# A nanobody against mitochondrial glutaredoxin-2

The surface this nanobody covers on mitochondrial glutaredoxin-2 from Endopterygota is a patch of strand and loop flanked by helices. All structures and outcomes here are computed predictions, and none comes from an experiment.

Target sequence: MSSKKLDLVKKLIESDFVVIFSKTFCPHCNVTKNIFEDIDQNFTAIELDRRKDCEEIQKVLKRITGARTVPRVFVNGVFIGGASDVKELYENGDLLKYLNNYNRT

Starting nanobody: QVQLQESGGGLVQAGGSLRLSCAASGISLSEVAAAWYRQTPGKQRERIAIIMVAGVTTYVDSVKGRFTISRDDAKNTMYLQMNSLIPEDTAVYYCNLVDVSGGRIDVFWGRGTQVTVSS

Predicted starting complex, target first:
């Protein structure tokens, strides 16, 4: 696993308040994006299927999150889960409560 | 009950160093995302460094190469080593924990410690 790709993933995680590692055709990724749109939260989606380094980035995501699956959702540098985790947090109100601890954009 | 105790702040000359500590009880630092924030008057609180559960660290550009976040699992304490300090680092520094588990997100903040860097 390249330290160069770890540094890239760190930069991507820091590139926005909400960063979603995603694939363009993934239904779970689309549901996750719709959740953030529903609560008026801007995000950056990193579409791995459009990148030549997709496999390398997924290996880094496995190391730092425990899984290589998409979506991998980061808020303010903190990994908060995949699609089912975000959906649960949204439905129980914890996602909005967490976001409201910040001056979000 | 989670408690966070920051220490190590103070007055330092430009070019100097400080080490901030955040001792935690009621929660294991190895199981949460831990971060340092800082706030200057009239500005929003800014996350400057984070250490993830897996031990991976990230920093904002303004502190890269000068600040190092770490944790000591045996002491359940997080640190921020601050080197090559400049007056722009003057701020209140806060420790922050984010526990993501069981369909919940719990956020914990310290009370903050003042760092003042004189020219």
């Amino acid at each position: 696993m390249s330290s160069k790709k770890l540094d890239l993933v760190k930069k991507l995680i820091e590139s926005d308040f909400v960063v979603i590692f995603s694939k363009t055709f993934c239904p779970h990724c689309n549901v996750t994006k719709n959740i953030f749109e529903d609560i008026d939260q801007n995000f950056t989606a990193i579409e791995l299927d459009r990148r030549k380094d997709c496999e390398e980035i997924q290996k880094v995501l496995k190391r730092i999150t425990g899984a290589r699956t998409v979506p991998r959702v980061f808020v303010n540098g903190v990994f908060i889960g995949g699609a089912s985790d975000v959906k649960e947090l949204y439905e129980n109100g914890d996602l909005l409560k967490y976001l409201n601890n910040y001056n979000r954009t | 009950q989670v408690q966070l105790q920051e220490s190590g702040g103070g007055l330092v000359q430009a070019g100097g160093s400080l080490r901030l500590s955040c001792a935690a009880s009621g929660i294991s630092l190895s199981e949460v995302a831990a971060a340092w924030y800082r706030q200057t008057p009239g500005k929003q609180r800014e996350r400057i460094a984070i250490i993830m559960v897996a031990g991976v660290t990230t920093y904002v550009d303004s502190v890269k190469g000068r600040f190092t976040i770490s944790r000591d699992d045996a002491k359940n304490t997080m640190y921020l080593q601050m080197n090559s300090l400049i007056p722009e680092d003057t701020a209140v520094y806060y420790c922050n924990l984010v526990d993501v588990s069981g369909g919940r997100i719990d956020v914990f903040w310290g009370r903050g410690t003042q760092v003042t860097v004189s020219s």

Residues are numbered sequentially along each chain, not by an antibody scheme. The binder's CDR2 lies against the target's Lys10, Glu14 and Ile64, while CDR3 runs from the target's Val78 and Ile80 to its Asn92 and Tyr98. Each mutant is made from the working design, the best so far, and compared with it. Every change is in the binder.

## The CDR2 and CDR3 contacts

Problem: After Tyr59 to Asn and Val98 to Met, does the binder attach better?

Solution: No, it is predicted to attach far less well. Tyr59 only grazes the target's Glu14, whereas Val98 rests against the target's Val78 and Tyr98. The mutant has no reliable placement. The longer Met may crowd that spot, but either change could be responsible.

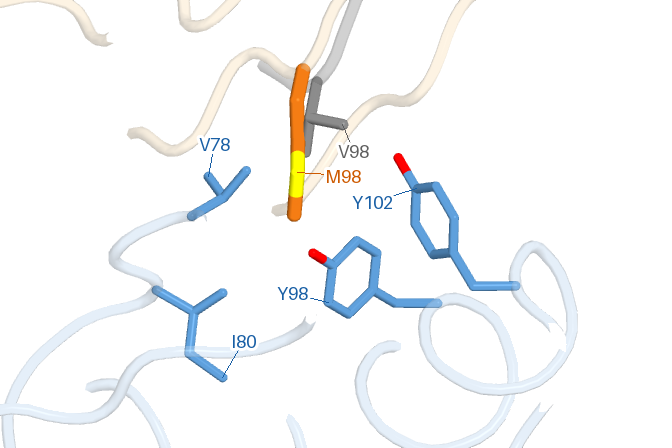
Val98 to Met near the target's Val78, Ile80, Tyr98 and Tyr102, with the old side chain gray, the new one orange and target residues blue. In every panel, a dashed line is a polar contact in that particular model; some don't hold up in repeat predictions, and the text doesn't count them.

Problem: How do Val56 to Leu and Gly103 to Ser change affinity?

Solution: They are predicted to lower it sharply. Val56 touches the target's Leu6 and Ile64, and the backbone of Gly103 hydrogen-bonds to the target's Asn92. With no dependable model of the new complex, the cause is unclear.

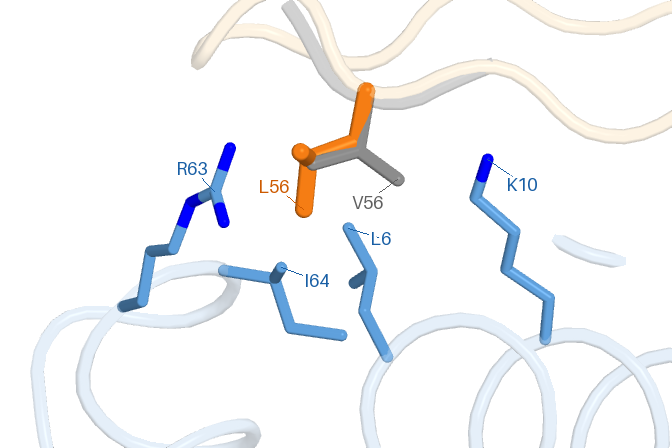
Val56 to Leu, overlaid on the earlier pose, with the target's Leu6, Lys10, Arg63 and Ile64.

Problem: Do Thr57 to Gln and Ser101 to Ala strengthen, weaken or preserve binding?

Solution: They strengthen it, by the computed estimate. Gln57 keeps the backbone hydrogen bond to the target's Lys10, and position 101 has no lasting contact before or after. The binder's Met52 now reaches the target's Ile13, which may help. Both changes enter the working design.

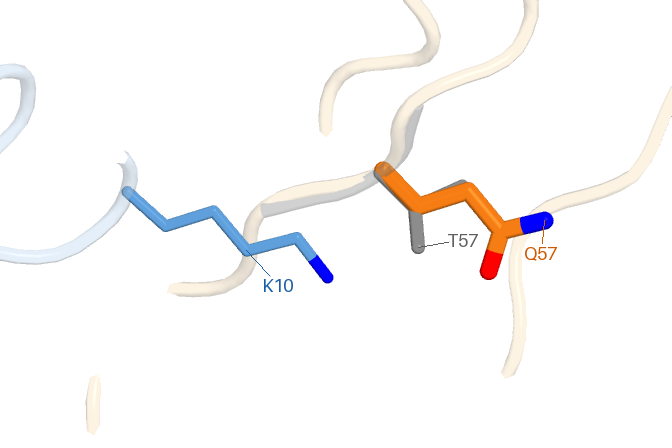
Thr57 to Gln beside the target's Lys10.

Problem: After Thr58 to Ile, how well does the binder bind?

Solution: Better than before, the prediction says. Thr58 lies against the target's Lys10 and Glu14 and hydrogen-bonds to the latter. Ile gives up that bond, keeps both neighbours and adds the target's Ile13. Nonpolar packing on this helix seems worth more than the hydroxyl, and Ile58 is carried forward.

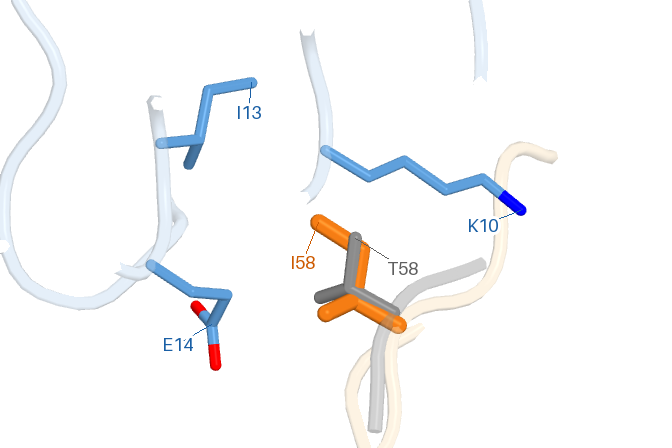
Thr58 to Ile with the target's Lys10, Ile13 and Glu14.

Problem: Would a mutant with Ile50 to Gln, Gln57 to Met and Ile105 to Pro beat the working design?

Solution: Probably not; it is predicted to fall far short, and no convincing complex emerges. Ile50 covers the target's Gly77, and Gln57 bonds through its backbone to the target's Lys10. Ile105 contacts the target's Ile80, Leu89 and Tyr98, with a backbone hydrogen bond to its Asp94. Proline lacks an amide hydrogen and constrains the loop, making it one plausible cause.

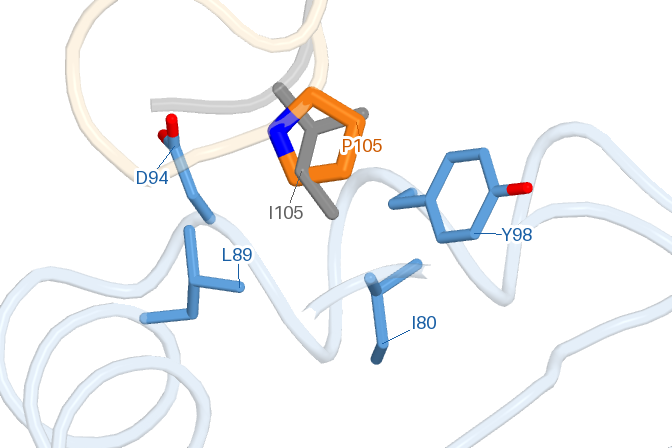
Ile105 to Pro, overlaid on the earlier pose, with the target's Ile80, Leu89, Asp94 and Tyr98.

## The central strand and the rim

Problem: Does the binder attach better after Ile50 to Trp and Val98 to Trp?

Solution: No, modelled attachment is much poorer, with no trustworthy pose. The original side chains sit against the target's Gly77, Val78 and Tyr98, at the centre of the patch. Two large indole rings there may hold the surfaces apart.

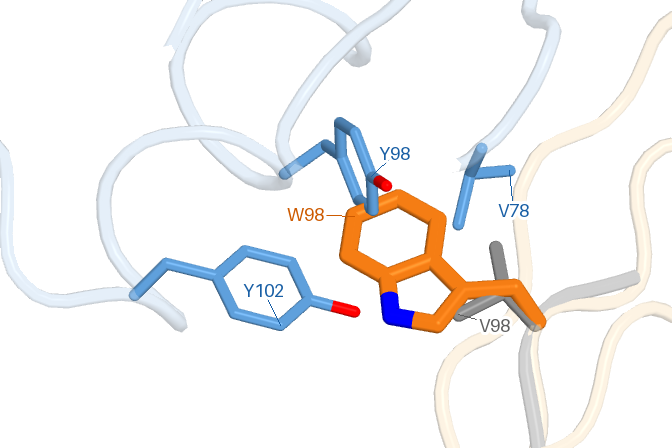
Val98 to Trp, overlaid on the earlier pose, with the target's Val78, Tyr98 and Tyr102.

Problem: What do Glu31 to Thr, Asp99 to Lys and Gly102 to Asn do to affinity?

Solution: They are predicted to raise it. Positions 31 and 99 make no persistent contact in either form, and position 102 only brushes the target's Glu88. However, the binder's Arg104 gains a salt bridge to the target's Asp94. Removing two acids and adding a base may suit this acidic edge, or the loop may settle differently. All three changes join the working design.

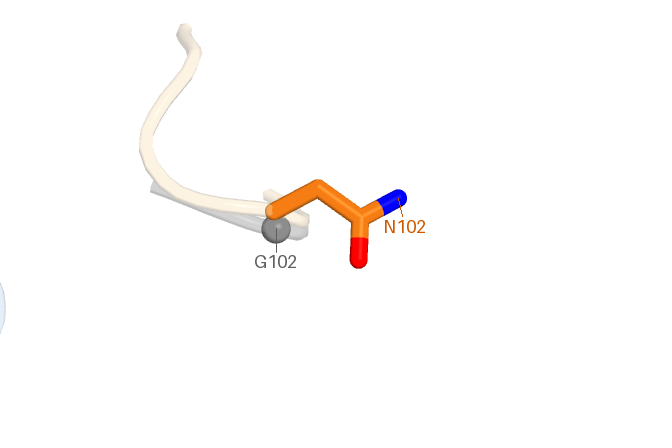
Gly102 to Asn, with no target residue close enough to be drawn.

Problem: What is the best estimate for binding after Ile58 to Val, Val100 to Met and Gly103 to Leu?

Solution: It weakens greatly, by this estimate. Val58 no longer reaches the target's Ile13, and the binder's Ile50 leaves the target's Gly77. Met100 still meets the target's Ile80, while Leu103 keeps the backbone bond to its Asn92 and adds contact with its Glu88. The extra bulk in CDR3 may shift the binder.

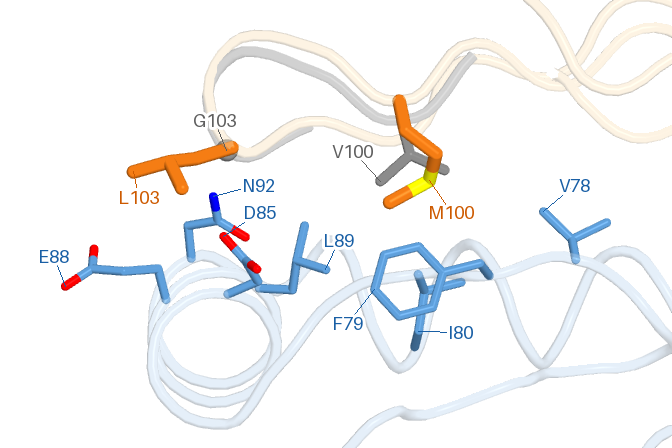
Gly103 to Leu and Val100 to Met near the target's Ile80, Glu88, Leu89 and Asn92.

## The target's first helix and its neighbours

Problem: How well does the binder bind after Ser28 to Ile and Ile58 to Ser?

Solution: Less well than before, according to the model. Position 28 has no regular contact either way. Ser58 hydrogen-bonds to the target's Glu14 but gives up the packing against its Lys10, Ile13 and Glu14, and the binder's Met52 loses the target's Ile64. The polar bond appears to be a poor trade for nonpolar surface.

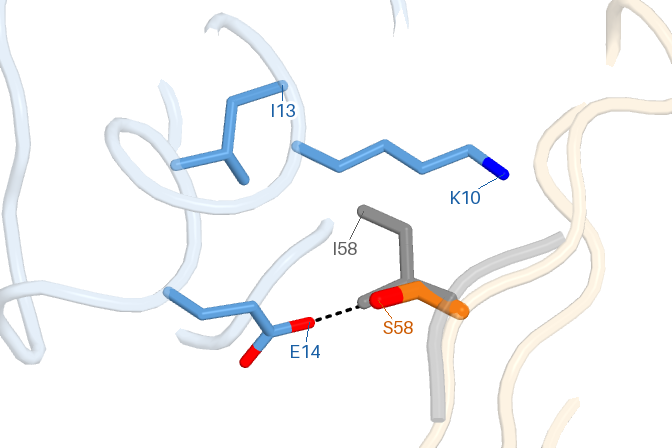
Ile58 to Ser with the target's Lys10, Ile13 and Glu14.

Problem: Would Ile50 to Val, Ile58 to Tyr and Val100 to Ile improve on the working design?

Solution: Probably not; predicted binding falls far short. The shorter Val50 hardly reaches the target's Gly77. Tyr58 keeps the helix contacts and extends to that glycine, hydrogen-bonding to its backbone, while Ile100 stays on the target's Ile80. These contacts do not explain so large a loss.

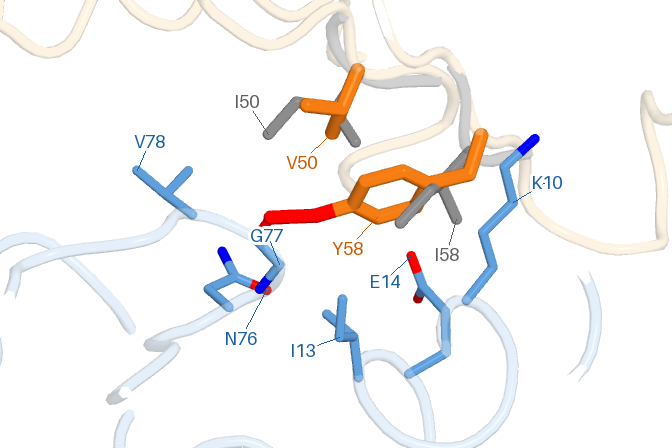
Ile58 to Tyr and Ile50 to Val near the target's Lys10, Ile13, Glu14 and Gly77.

Problem: After Ile58 to Met, does the binder attach better?

Solution: No, it is predicted to attach about as before. Met keeps the target's Lys10, Ile13 and Glu14 and also reaches its Gly77. A flexible nonpolar chain apparently does the same job as Ile, which stays in the working design.

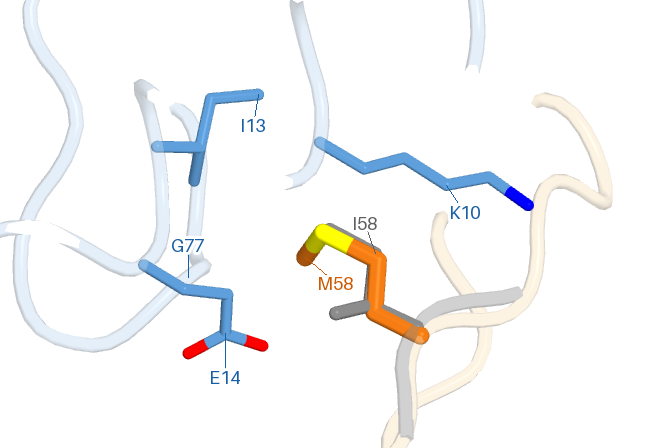
Ile58 to Met with the target's Lys10, Ile13, Glu14 and Gly77.

Problem: How does Val98 to Leu change affinity?

Solution: It lowers predicted affinity steeply. Leu retains the target's Val78 and Tyr98, and both it and the binder's Trp109 gain contact with the target's Tyr102. Since this change comes alone, the site evidently distinguishes between similar side chains. Valine's compact shape, branched close to the backbone, may matter more than added contact.

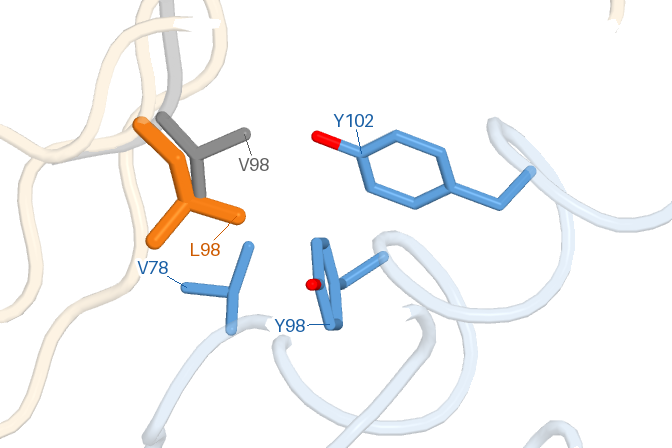
Val98 to Leu with the target's Val78, Tyr98 and Tyr102.

Problem: Do Ile50 to Leu and Ile58 to Val strengthen, weaken or preserve binding?

Solution: They roughly preserve it, by the computed estimate, and the working design stands. Leu50 still covers the target's Gly77. Val58 holds the target's Lys10 and Glu14 but misses its Ile13, so that contact seems dispensable here. This suggests that the changes at 100 and 103 drive the loss in the earlier Val58 mutant.

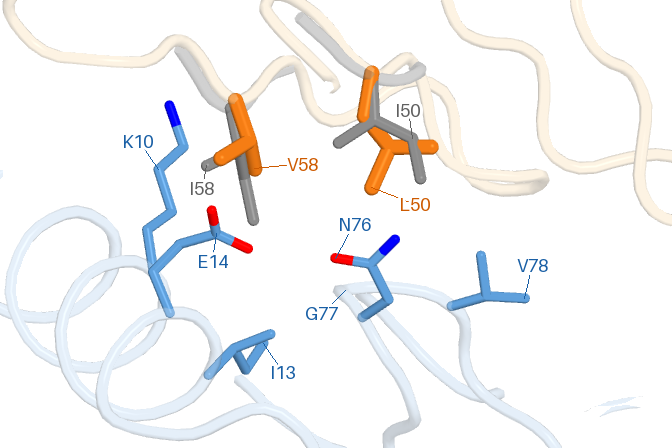
Ile58 to Val and Ile50 to Leu near the target's Lys10, Ile13, Glu14 and Gly77.

## Across the strands and flanking helices

Problem: After Ile58 to Lys, Val98 to Phe and Gly103 to Glu, how well does the binder bind?

Solution: It is expected to bind much less well, and its position becomes uncertain. Lys puts a charge where Ile meets the target's Lys10 and Ile13, Phe enlarges the side chain facing its Val78 and Tyr98, and Glu brings an acid near its Glu88. Any of these could contribute.

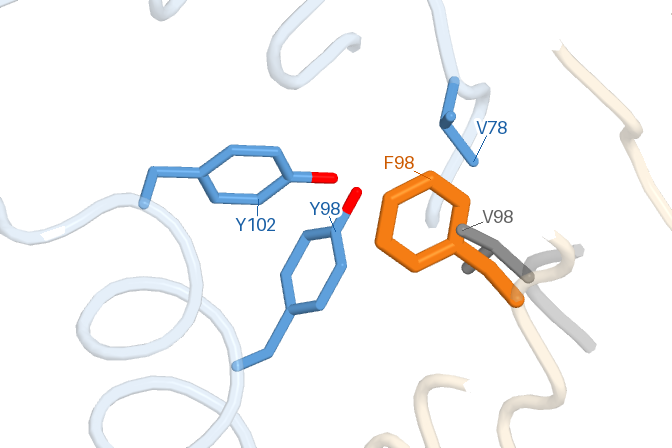
Val98 to Phe, overlaid on the earlier pose, with the target's Val78, Tyr98 and Tyr102.

Problem: Would a mutant with Ala33 to Gly, Met52 to Tyr and Ile105 to Val outdo the working design?

Solution: Probably not; its modelled binding falls short. Gly33 lacks the methyl that touches the target's Val78. Tyr52 keeps the target's Ile64, adds its Phe74 and Gly77, and hydrogen-bonds to the Gly77 backbone, but the binder's Ala54 loses Ile64. Val105 preserves the contacts of Ile105. The two small lost contacts may outweigh the ring's gains.

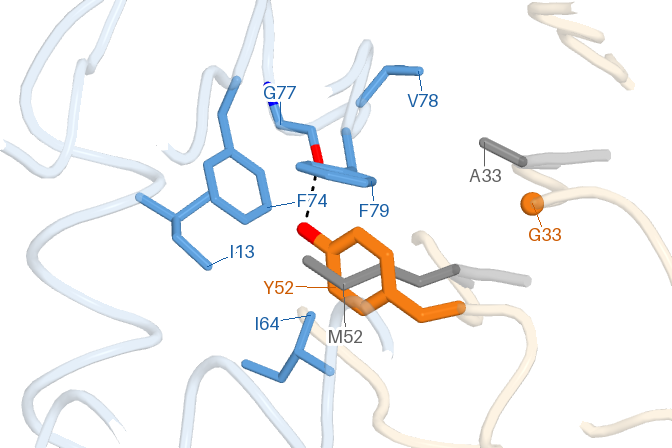
Met52 to Tyr and Ala33 to Gly near the target's Ile64, Phe74, Gly77 and Val78.

Problem: Does Ile58 to His make the binder attach better?

Solution: No, predicted attachment is far weaker, and the mutant finds no credible placement. A rigid, polar ring seems ill suited to the space against the target's Lys10, Ile13 and Glu14, which accepts Ile and Met.

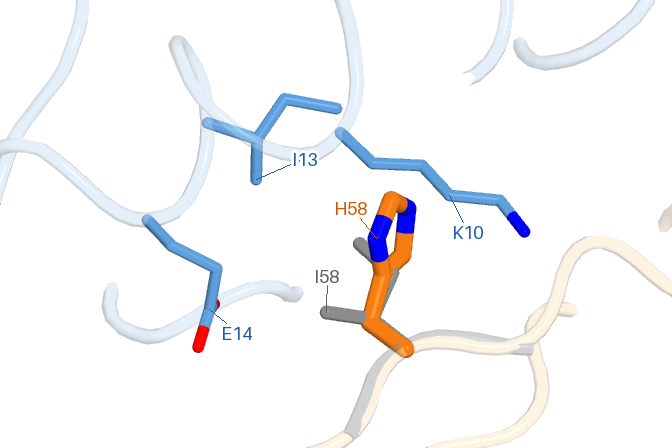
Ile58 to His, overlaid on the earlier pose, with the target's Lys10, Ile13 and Glu14.

Problem: What does Val100 to Trp do to affinity?

Solution: It is predicted to lower it greatly. Val100 rests on the target's Ile80, whereas Trp leaves that residue for the target's Asp85 and Leu89. The ring is probably too large for the original seat.

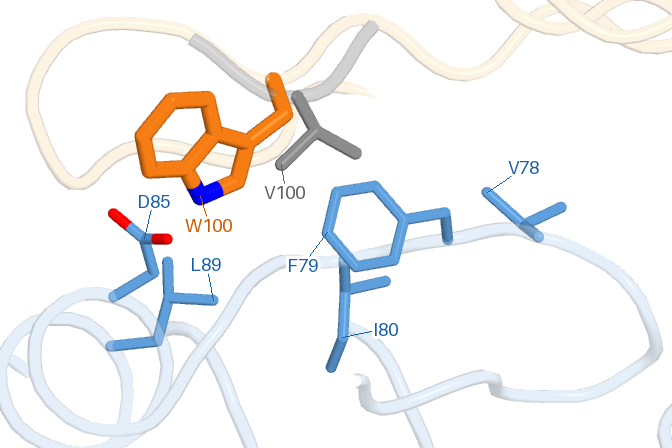
Val100 to Trp near the target's Ile80, Asp85 and Leu89.

## The whole interface

The best design carries Glu31 to Thr, Thr57 to Gln, Thr58 to Ile, Asp99 to Lys, Ser101 to Ala and Gly102 to Asn. It is predicted to bind far better than the starting nanobody, with a confidently modelled interface.

Final nanobody: QVQLQESGGGLVQAGGSLRLSCAASGISLSTVAAAWYRQTPGKQRERIAIIMVAGVQIYVDSVKGRFTISRDDAKNTMYLQMNSLIPEDTAVYYCNLVKVANGRIDVFWGRGTQVTVSS

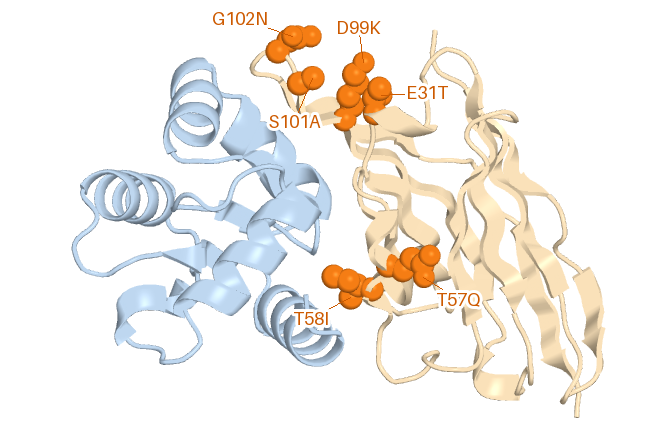
The final complex, with the target pale blue, the binder pale orange and side chains that differ from the start as orange spheres.

The predictions favor a compact nonpolar centre, with binder Val98 against the target's Val78 and Tyr98, and binder Val100 on its Ile80. Leu at 98 or Trp at 100 is enough for a large predicted loss. Against the target's first helix, they favor an aliphatic residue at binder position 58: Ile or Met, or Val when paired with Leu50. His fares poorly there, as do the mutants containing Ser, Tyr or Lys.

Around these, the favored design keeps binder Ile50 over the target's Gly77, Ala33 on its Val78, Met52, Ala54 and Val56 on its Ile64, and Ile105 on its Leu89 and Tyr98. Polar contacts line the rim: binder Tyr37 and Arg47 hydrogen-bond to the target's Asn76, Arg47 and Arg104 pair with its Glu14 and Asp94, and the backbones of Gln57, Gly103 and Ile105 bond to its Lys10, Asn92 and Asp94. Gly103 is safest left alone, although its replacements appear only alongside other changes. Overall, the predictions favor a close fit and avoiding extra bulk at the centre, even where it adds contacts.